# Shaping a minibinder against PerR

An arginine sits on a loop of PerR, the peroxide-responsive transcriptional repressor from Paenibacillus, offering a binder both a positive charge and a long side chain to lie against. This design run explored mutations in a 63-residue minibinder facing that arginine and its surroundings.

Target sequence: MDSRMEQALTKLKMTGVRMTPQRHAILAYLLKTMTHPTADEIYKALAPRFPSMSVATVYNNLKVFIEVHLVREMTYGDHSSRFDADMSDHYHALCEECGKLVDFAYKPLDDLERTAGIETGFLVKSHRVEVYGLCAECSSVRLTR

Starting binder: RLFELTIPEDFESPDDYGVPFYLDDEYFVYAFKQEDGTVEVIGEDDEEVTVPLGSTITIEVPQ

Predicted complex (target, then binder):
């Protein structure tokens, strides 16, 4: 956990973004939770420490991190955006009913990037894989009918 | 609770990122040296002050 924060701070130094105590705390929370929170969830978690910080302030700081590619914004349908500070290759399952986003691990997909580069002529830098369906809670409701 | 922070007269911030100054185990501020030689200090309420090198500032943190 401390090394993930150090890696993020090293990346941030290369971007020229000024750190503040609020920005530090938002980033640390995202790296700690691994739950892909909404801006409102981040606000509620940090509000006791930062009583004058608003939800708008949280959102504005997240946009700064998104612009420098330190944080990723994820949205499906009409659900609120969720935010992820882990830029390593990992994969997500999205519940199409409730919007829950869950991480899962899979073997590296190096062949995918190579094939895409060959077929498109792109210098491929990264990929993202999402699977869609129903989470355990939503699918168990349907199954009991 | 109040803390006094003195910006060293030889303070350097070689990166635009800034340098943390810890007030205790939990609370800190960020400071960075600007091109004009003054120091910008940013606290936990996003309040900014700009002071000369060697200045002493008072910082209030929650209990």
């Amino acid at each position: 956990m401390d090394s993930r924060m150090e890696q993020a701070l090293t990346k941030l130094k290369m971007t020229g973004v000024r750190m503040t105590p609020q920005r530090h705390a938002i980033l640390a929370y995202l790296l700690k939770t691994m739950t892909h929170p909404t801006a409102d969830e981040i606000y509620k978690a940090l509000a006791p420490r930062f009583p004058s910080m608003s939800v708008a302030t949280v959102y504005n700081n997240l946009k700064v991190f998104i612009e420098v590619h330190l944080v990723r914004e994820m949205t499906y349908g009409d659900h609120s955006s969720r935010f992820d500070a882990d830029m390593s290759d990992h994969y997500h399952a999205l519940c199409e009913e409730c919007g829950k986003l869950v991480d899962f691990a899979y073997k590296p997909l190096d062949d995918l990037e190579r094939t895409a580069g060959i077929e498109t002529g792109f210098l491929v830098k990264s990929h993202r894989v999402e699977v869609y369906g129903l989470c355990a809670e939503c699918s168990s409701v349907r199954l009991t009918r | 609770r109040l803390f006094e922070l003195t910006i060293p007269e030889d303070f350097e911030s070689p990166d635009d990122y800034g340098v943390p100054f810890y007030l205790d185990d939990e609370y800190f501020v960020y400071a960075f040296k600007q091109e004009d030689g003054t120091v910008e200090v940013i606290g936990e309420d996003d309040e900014e002050v700009t002071v000369p090198l060697g200045s002493t500032i008072t910082i209030e943190v929650p209990q």

Every structure and every effect on binding described here came from computational prediction, and none was measured.

In the starting model, that arginine, PerR's Arg18, lay against the binder's Phe32 and formed a salt bridge with its Glu40. The binder's strand residues Phe28, Tyr30 and Ile42 covered target Met19, Thr20, Pro21 and His24, while its loops reached toward target Lys13 and the stretch from Arg49 to Ser52. A script chose the mutations, and each variant was built on and compared with the current lead, the best design up to that point.

## 1. Glu26 to Arg and Phe32 to Leu

This variant underperformed the starting design in silico. The binder's Glu26 had made a backbone hydrogen bond to target Arg49, and Phe32 had rested on target Arg18. No reliable pose emerged, so repulsion between arginines and the loss of a flat ring are only possible explanations.

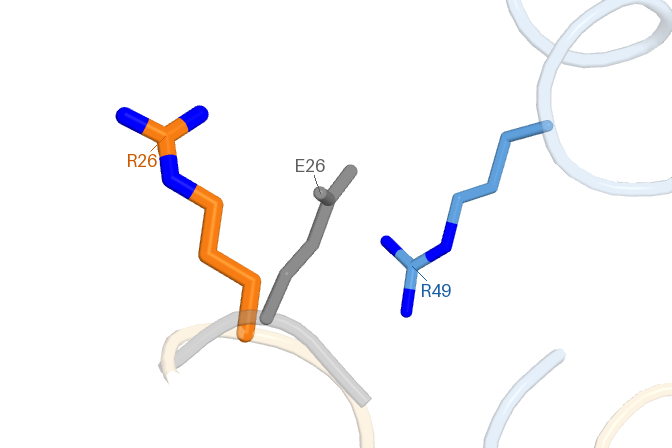
Glu26 to Arg, laid onto the earlier pose, with the old side chain in gray, the new one in orange and target Arg49 in blue. In every panel, a dashed line is a polar contact in that particular model; the text goes by what most predictions agree on, which may be fewer bonds.

## 2. Tyr27 to Trp and Phe28 to Leu

The modelled interaction stayed about the same, and neither mutation was kept. Trp27 took over tyrosine's contact with target Arg49, and Leu28 touched target Pro21 and His24 just as phenylalanine had. Both swaps may have been neutral, or their effects may have cancelled.

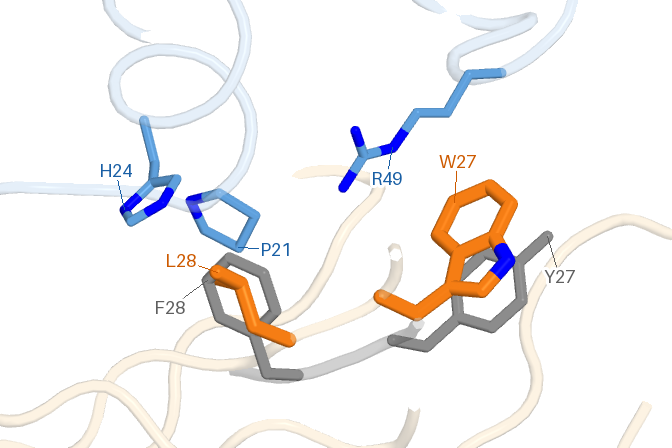
Tyr27 to Trp and Phe28 to Leu, with target Pro21, His24 and Arg49.

## 3. Tyr30 to His

The calculation disfavored this mutation. Tyr30 had spanned target Met19, Thr20, Pro21 and His24, and hydrogen-bonded to His24. The variant could not be placed with confidence, but a smaller, more polar ring plausibly lacked the reach to do both jobs.

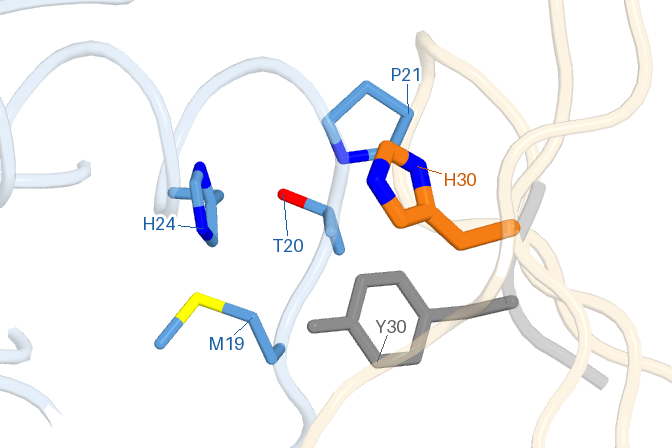
Tyr30 to His, with target Met19, Thr20, Pro21 and His24.

## 4. Phe32 to Asp

The modelled interaction got weaker, leaving no dependable pose. An acid near target Arg18 might seem attractive, but Phe32 had given that arginine a broad surface to lie on, and the binder's Glu40 already supplied a negative charge. The ring was probably worth more than another acid.

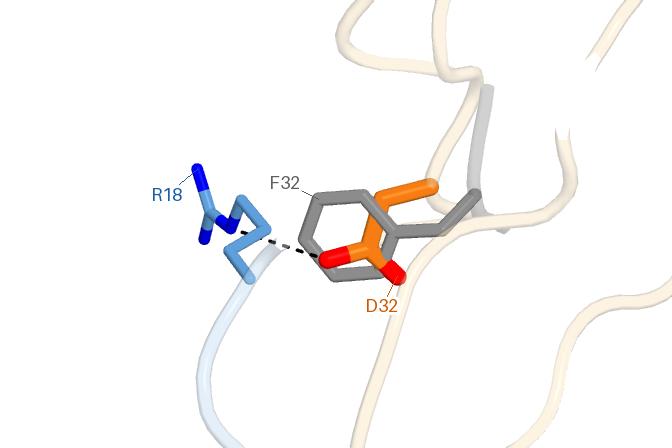
Phe32 to Asp beside target Arg18.

## 5. Phe28 to Thr and Glu40 to Asp

The pair underperformed in silico, and its placement was uncertain. Threonine offers less nonpolar surface for target Pro21 and His24, while the shorter aspartate may have struggled to keep the salt bridge to target Arg18. Either could have been responsible.

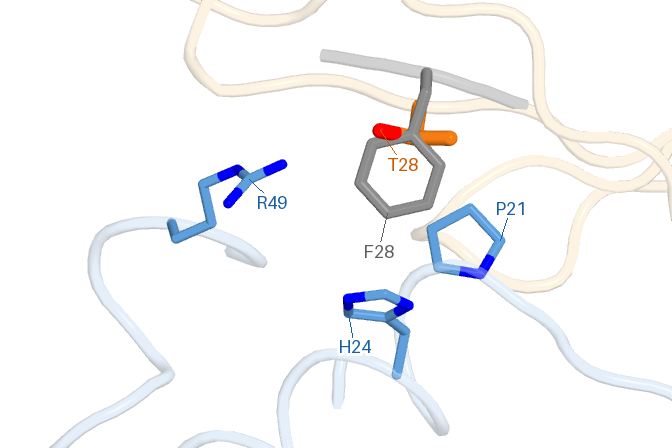
Phe28 to Thr, laid onto the earlier pose, with target Pro21, His24 and Arg49.

## 6. Asp46 to Tyr

Tyrosine here was disfavored by the calculation. Asp46 had only grazed target Thr20 and Gln22, and the variant had no trustworthy pose, so the contacts explain little. A bulky ring may simply have been hard to accommodate.

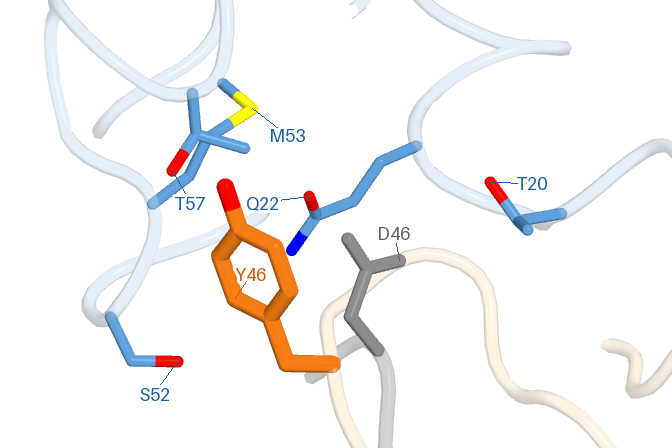
Asp46 to Tyr, laid onto the earlier pose, near target Thr20, Gln22 and Ser52.

## 7. Tyr27 to Phe and Glu48 to Asp

These conservative mutations weakened the modelled interaction, so the starting design remained the current lead. Tyr27 had leaned on target Arg49, while Glu48 had no consistent partner. Without a clear new pose, the contacts could not show whether the missing hydroxyl or the shorter acid mattered.

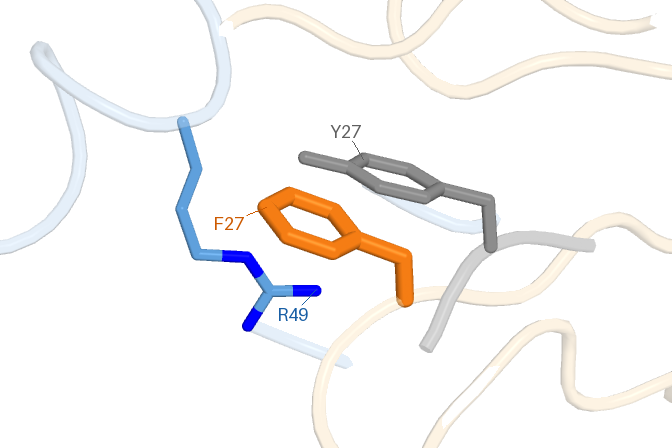
Tyr27 to Phe beside target Arg49.

## 8. Phe32 to Tyr and Glu44 to Ile

This variant outperformed the starting design in silico and became the current lead. Tyr32 kept a ring against target Arg18 and added a hydrogen bond to the backbone of target Met19. Ile44 retained contact with target Phe50 but gave up glutamate's links to target Pro21 and Gln22 and its salt bridge to Arg49.

Elsewhere, the binder's Ile42 reached target Pro21 and its Asp45 engaged target Ser52 more fully, while its Tyr17 lost a backbone hydrogen bond to target Met19. The new hydroxyl and a more nonpolar neighbor for Phe50 could each have helped, but their effects were not separated.

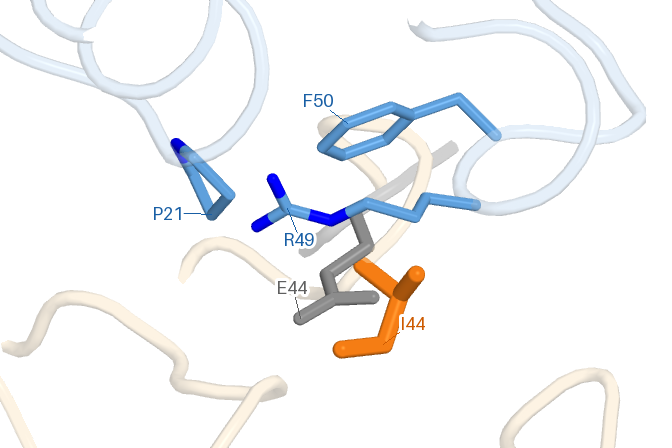
Glu44 to Ile, with target Pro21, Arg49 and Phe50.

## 9. Tyr27 to Glu and Ile42 to Trp

The modelled interaction got much weaker, and no convincing pose remained. Ile42 had sat against target Thr20 and Pro21, where tryptophan may have been too large. Glu27 also removed the ring beside target Arg49, and any charge attraction it brought did not rescue the pair.

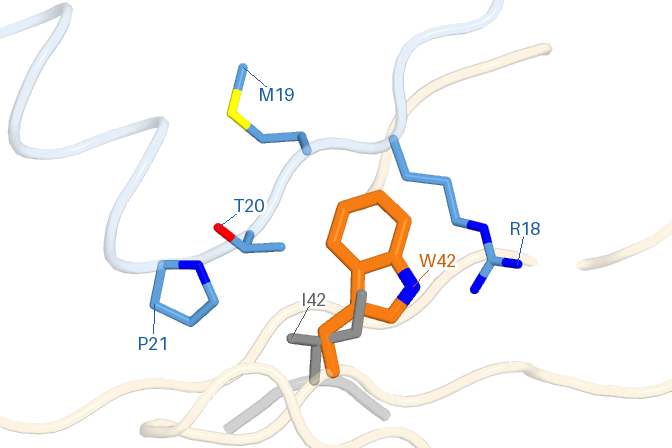
Ile42 to Trp, with target Arg18, Met19, Thr20 and Pro21.

## 10. Asp15 to Gly and Asp45 to Gly

The calculation disfavored this variant and could not settle its position. In the current lead, Asp15 formed a salt bridge with target Lys13, and Asp45 hydrogen-bonded to target Ser52. Glycine removed both side chains and may also have loosened the binder's loops.

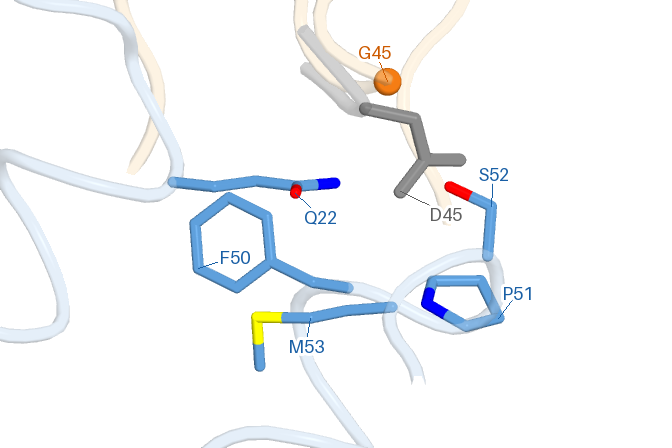
Asp45 to Gly near target Gln22, Phe50 and Ser52.

## 11. Ile42 to Gly and Ile44 to Met

This pair underperformed by a wide margin in silico, with no reliable pose. Glycine probably left a gap over target Thr20 and Pro21, although flexible methionine may also have suited target Phe50 less well than isoleucine did.

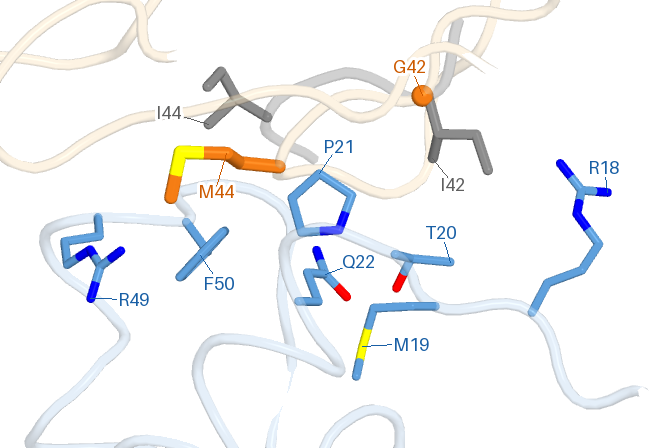
Ile42 to Gly and Ile44 to Met, laid onto the earlier pose, near target Thr20, Pro21 and Phe50.

## 12. Asp46 to Asn

The calculation showed no clear preference, so aspartate stayed. In the current lead, Asp46 hydrogen-bonded to target Thr20 and the backbone of Gln22. Asn46 bonded only to Gln22, and the backbone of the binder's Ile44 gained a bond to that same glutamine. The negative charge therefore seemed dispensable.

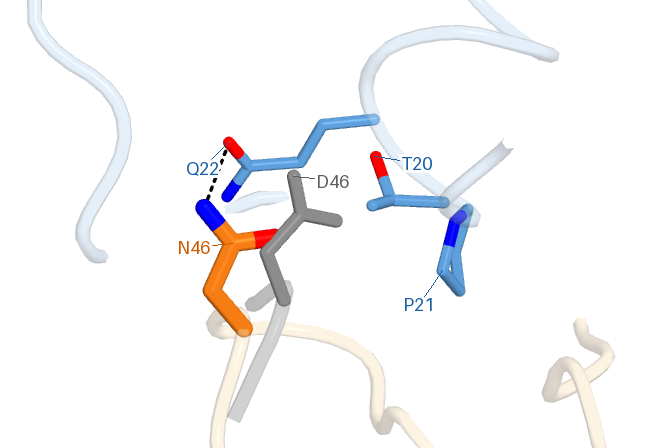
Asp46 to Asn, with target Thr20, Pro21 and Gln22.

## 13. Tyr17 to Phe

This variant roughly matched the current lead in silico and was not carried forward. Both rings touched target Lys13 and Met19, with phenylalanine exchanging target Leu12 for Leu9. The hydroxyl apparently contributed little.

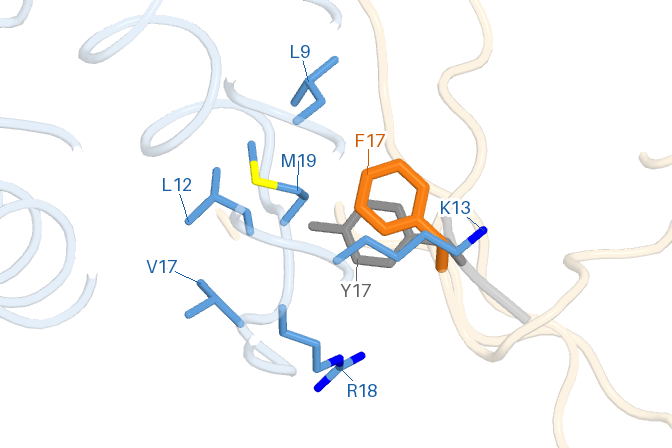
Tyr17 to Phe near target Leu9, Leu12, Lys13 and Met19.

## 14. Phe28 to Leu

The modelled interaction got much stronger, making this variant the current lead. Leu28 met the same target residues as before, Pro21 and His24, and the binder's Asp15 lost its contact and salt bridge with target Lys13. The contacts thus do not explain the gain, though leucine may have fitted the surface better.

The same mutation had brought no net change in variant 2. There it came with Trp27 and without Tyr32 and Ile44, suggesting that its value depended on the surrounding sequence.

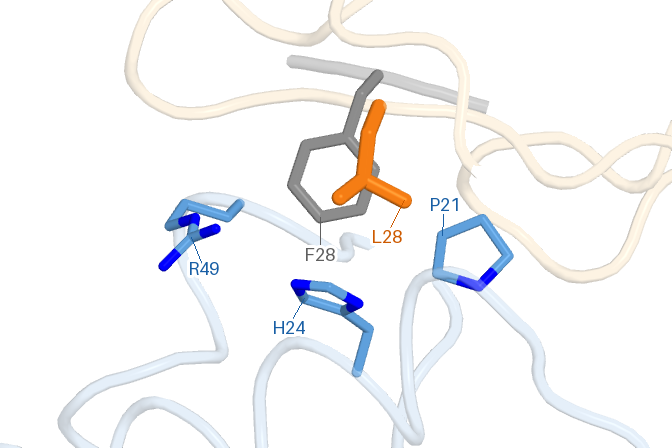
Phe28 to Leu, with target Pro21, His24 and Arg49.

## 15. Tyr17 to Asn and Gly43 to Lys

The calculation favored this pair, and both mutations were kept. Asn17 preserved the contact with target Lys13 and added a hydrogen bond to its backbone, a role well suited to a small amide. Lys43, like the glycine before it, only brushed target Pro21. The binder's Asp45 also gained a hydrogen bond to target Gln22 and contact with Phe50, so the source of the benefit remained open.

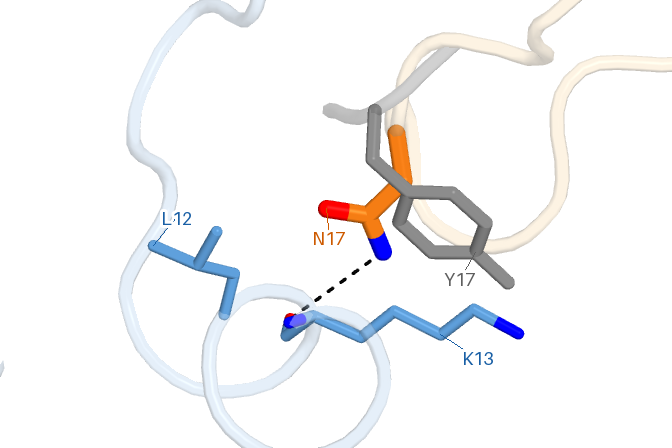
Tyr17 to Asn, with target Leu12 and Lys13.

## 16. Leu28 to Ile and Tyr30 to Asn

This variant was strongly disfavored by the calculation and had no dependable placement. Both original residues had covered target Pro21 and His24. Losing the Tyr30 ring and its hydrogen bond is a likely cause given variant 3, but isoleucine's different branching may have added to the cost.

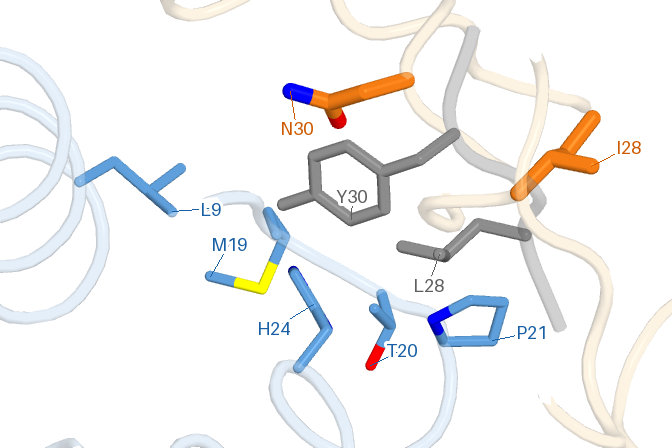
Leu28 to Ile and Tyr30 to Asn near target Met19, Thr20, Pro21 and His24.

## 17. Asp45 to Thr

The modelled interaction became far weaker. Asp45 had hydrogen-bonded to target Gln22 and Ser52 and touched Phe50, whereas threonine made only glancing contact with Gln22 and Ser52. The binder's Glu26 also stopped resting against target Arg49. A branched side chain with a hydroxyl apparently could not reproduce the carboxylate's bonding geometry.

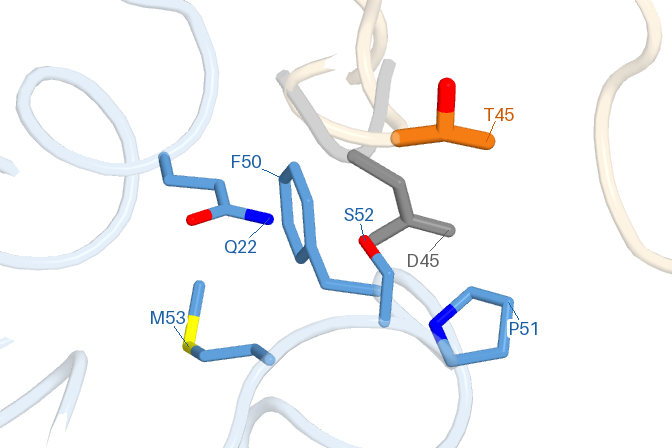
Asp45 to Thr near target Gln22, Phe50 and Ser52.

## 18. Asp16 to Pro and Ile44 to Pro

The double proline variant outperformed the current lead in silico and replaced it. Pro16 met target Gly16, where aspartate had made no lasting contact. Pro44 stayed against target Phe50 and added a backbone hydrogen bond to target Gln22.

The binder's Asp15 again touched target Lys13, its Asn17 shifted toward target Leu12, and its Asp45 let go of target Gln22 and Phe50. Proline restricts backbone motion and may have steadied these loops, though neither mutation was tested alone.

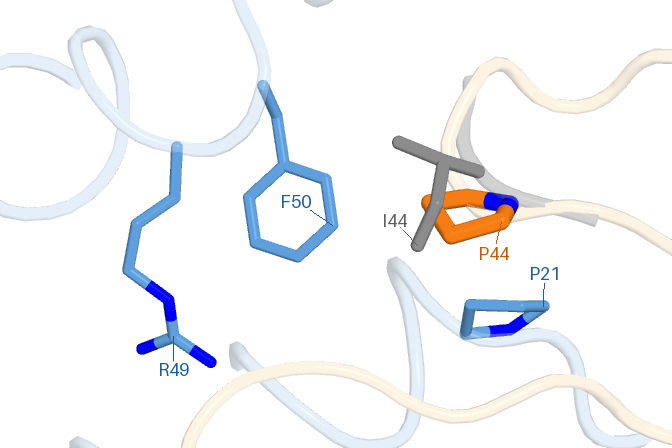
Ile44 to Pro, with target Pro21, Arg49 and Phe50.

## The resulting design

Variant 18 was the best overall, with a modelled interaction far stronger than the starting design's and a confidently predicted interface.

Final binder: RLFELTIPEDFESPDPNGVPFYLDDEYLVYAYKQEDGTVEVIKPDDEEVTVPLGSTITIEVPQ

It carried Asp16 to Pro, Tyr17 to Asn, Phe28 to Leu, Phe32 to Tyr, Gly43 to Lys and Glu44 to Pro. In the final model, the binder's Asn17 hydrogen-bonded to the target backbone at Leu12, Thr15, Val17 and Met19, and its Glu48 joined Glu40 in pairing with target Arg18.

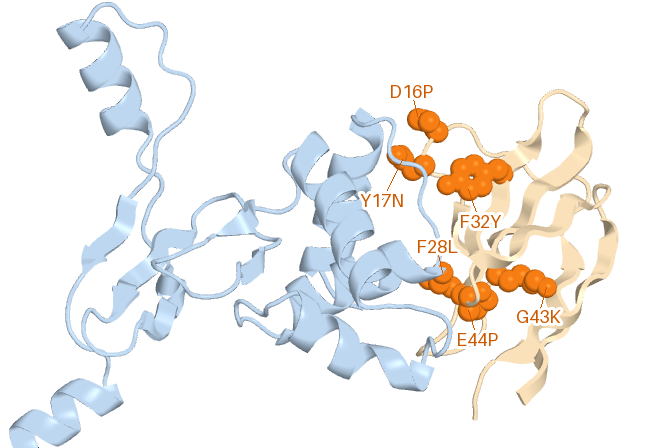
The final complex, with PerR in pale blue, the binder in pale orange and side chains that differ from the start as orange spheres.

## What PerR wants from a binder

The predictions favored a closely fitted, largely nonpolar center over target Met19, Thr20, Pro21 and His24, supplied by tyrosine at binder position 30, leucine at 28 and isoleucine at 42. Beside target Arg18, they favored an aromatic ring at binder position 32, with tyrosine also able to reach the target backbone and Glu40 providing the opposite charge.

Around that center, the preferred design had asparagine at binder position 17, prolines at 16 and 44, and tyrosine at 27 against target Arg49, although support for these came mostly from paired mutations. The case was more direct for aspartate at binder position 45, facing target Ser52, and for a small polar residue at 46.

The calculations argued against shrinking the binder's Tyr30, exchanging its ring at 32 for an acid, and placing threonine at 45 or tyrosine at 46. Both variants that drastically changed the size of position 42 were also heavily disfavored, each alongside another mutation, so a medium-sized nonpolar side chain remained the best-supported choice there.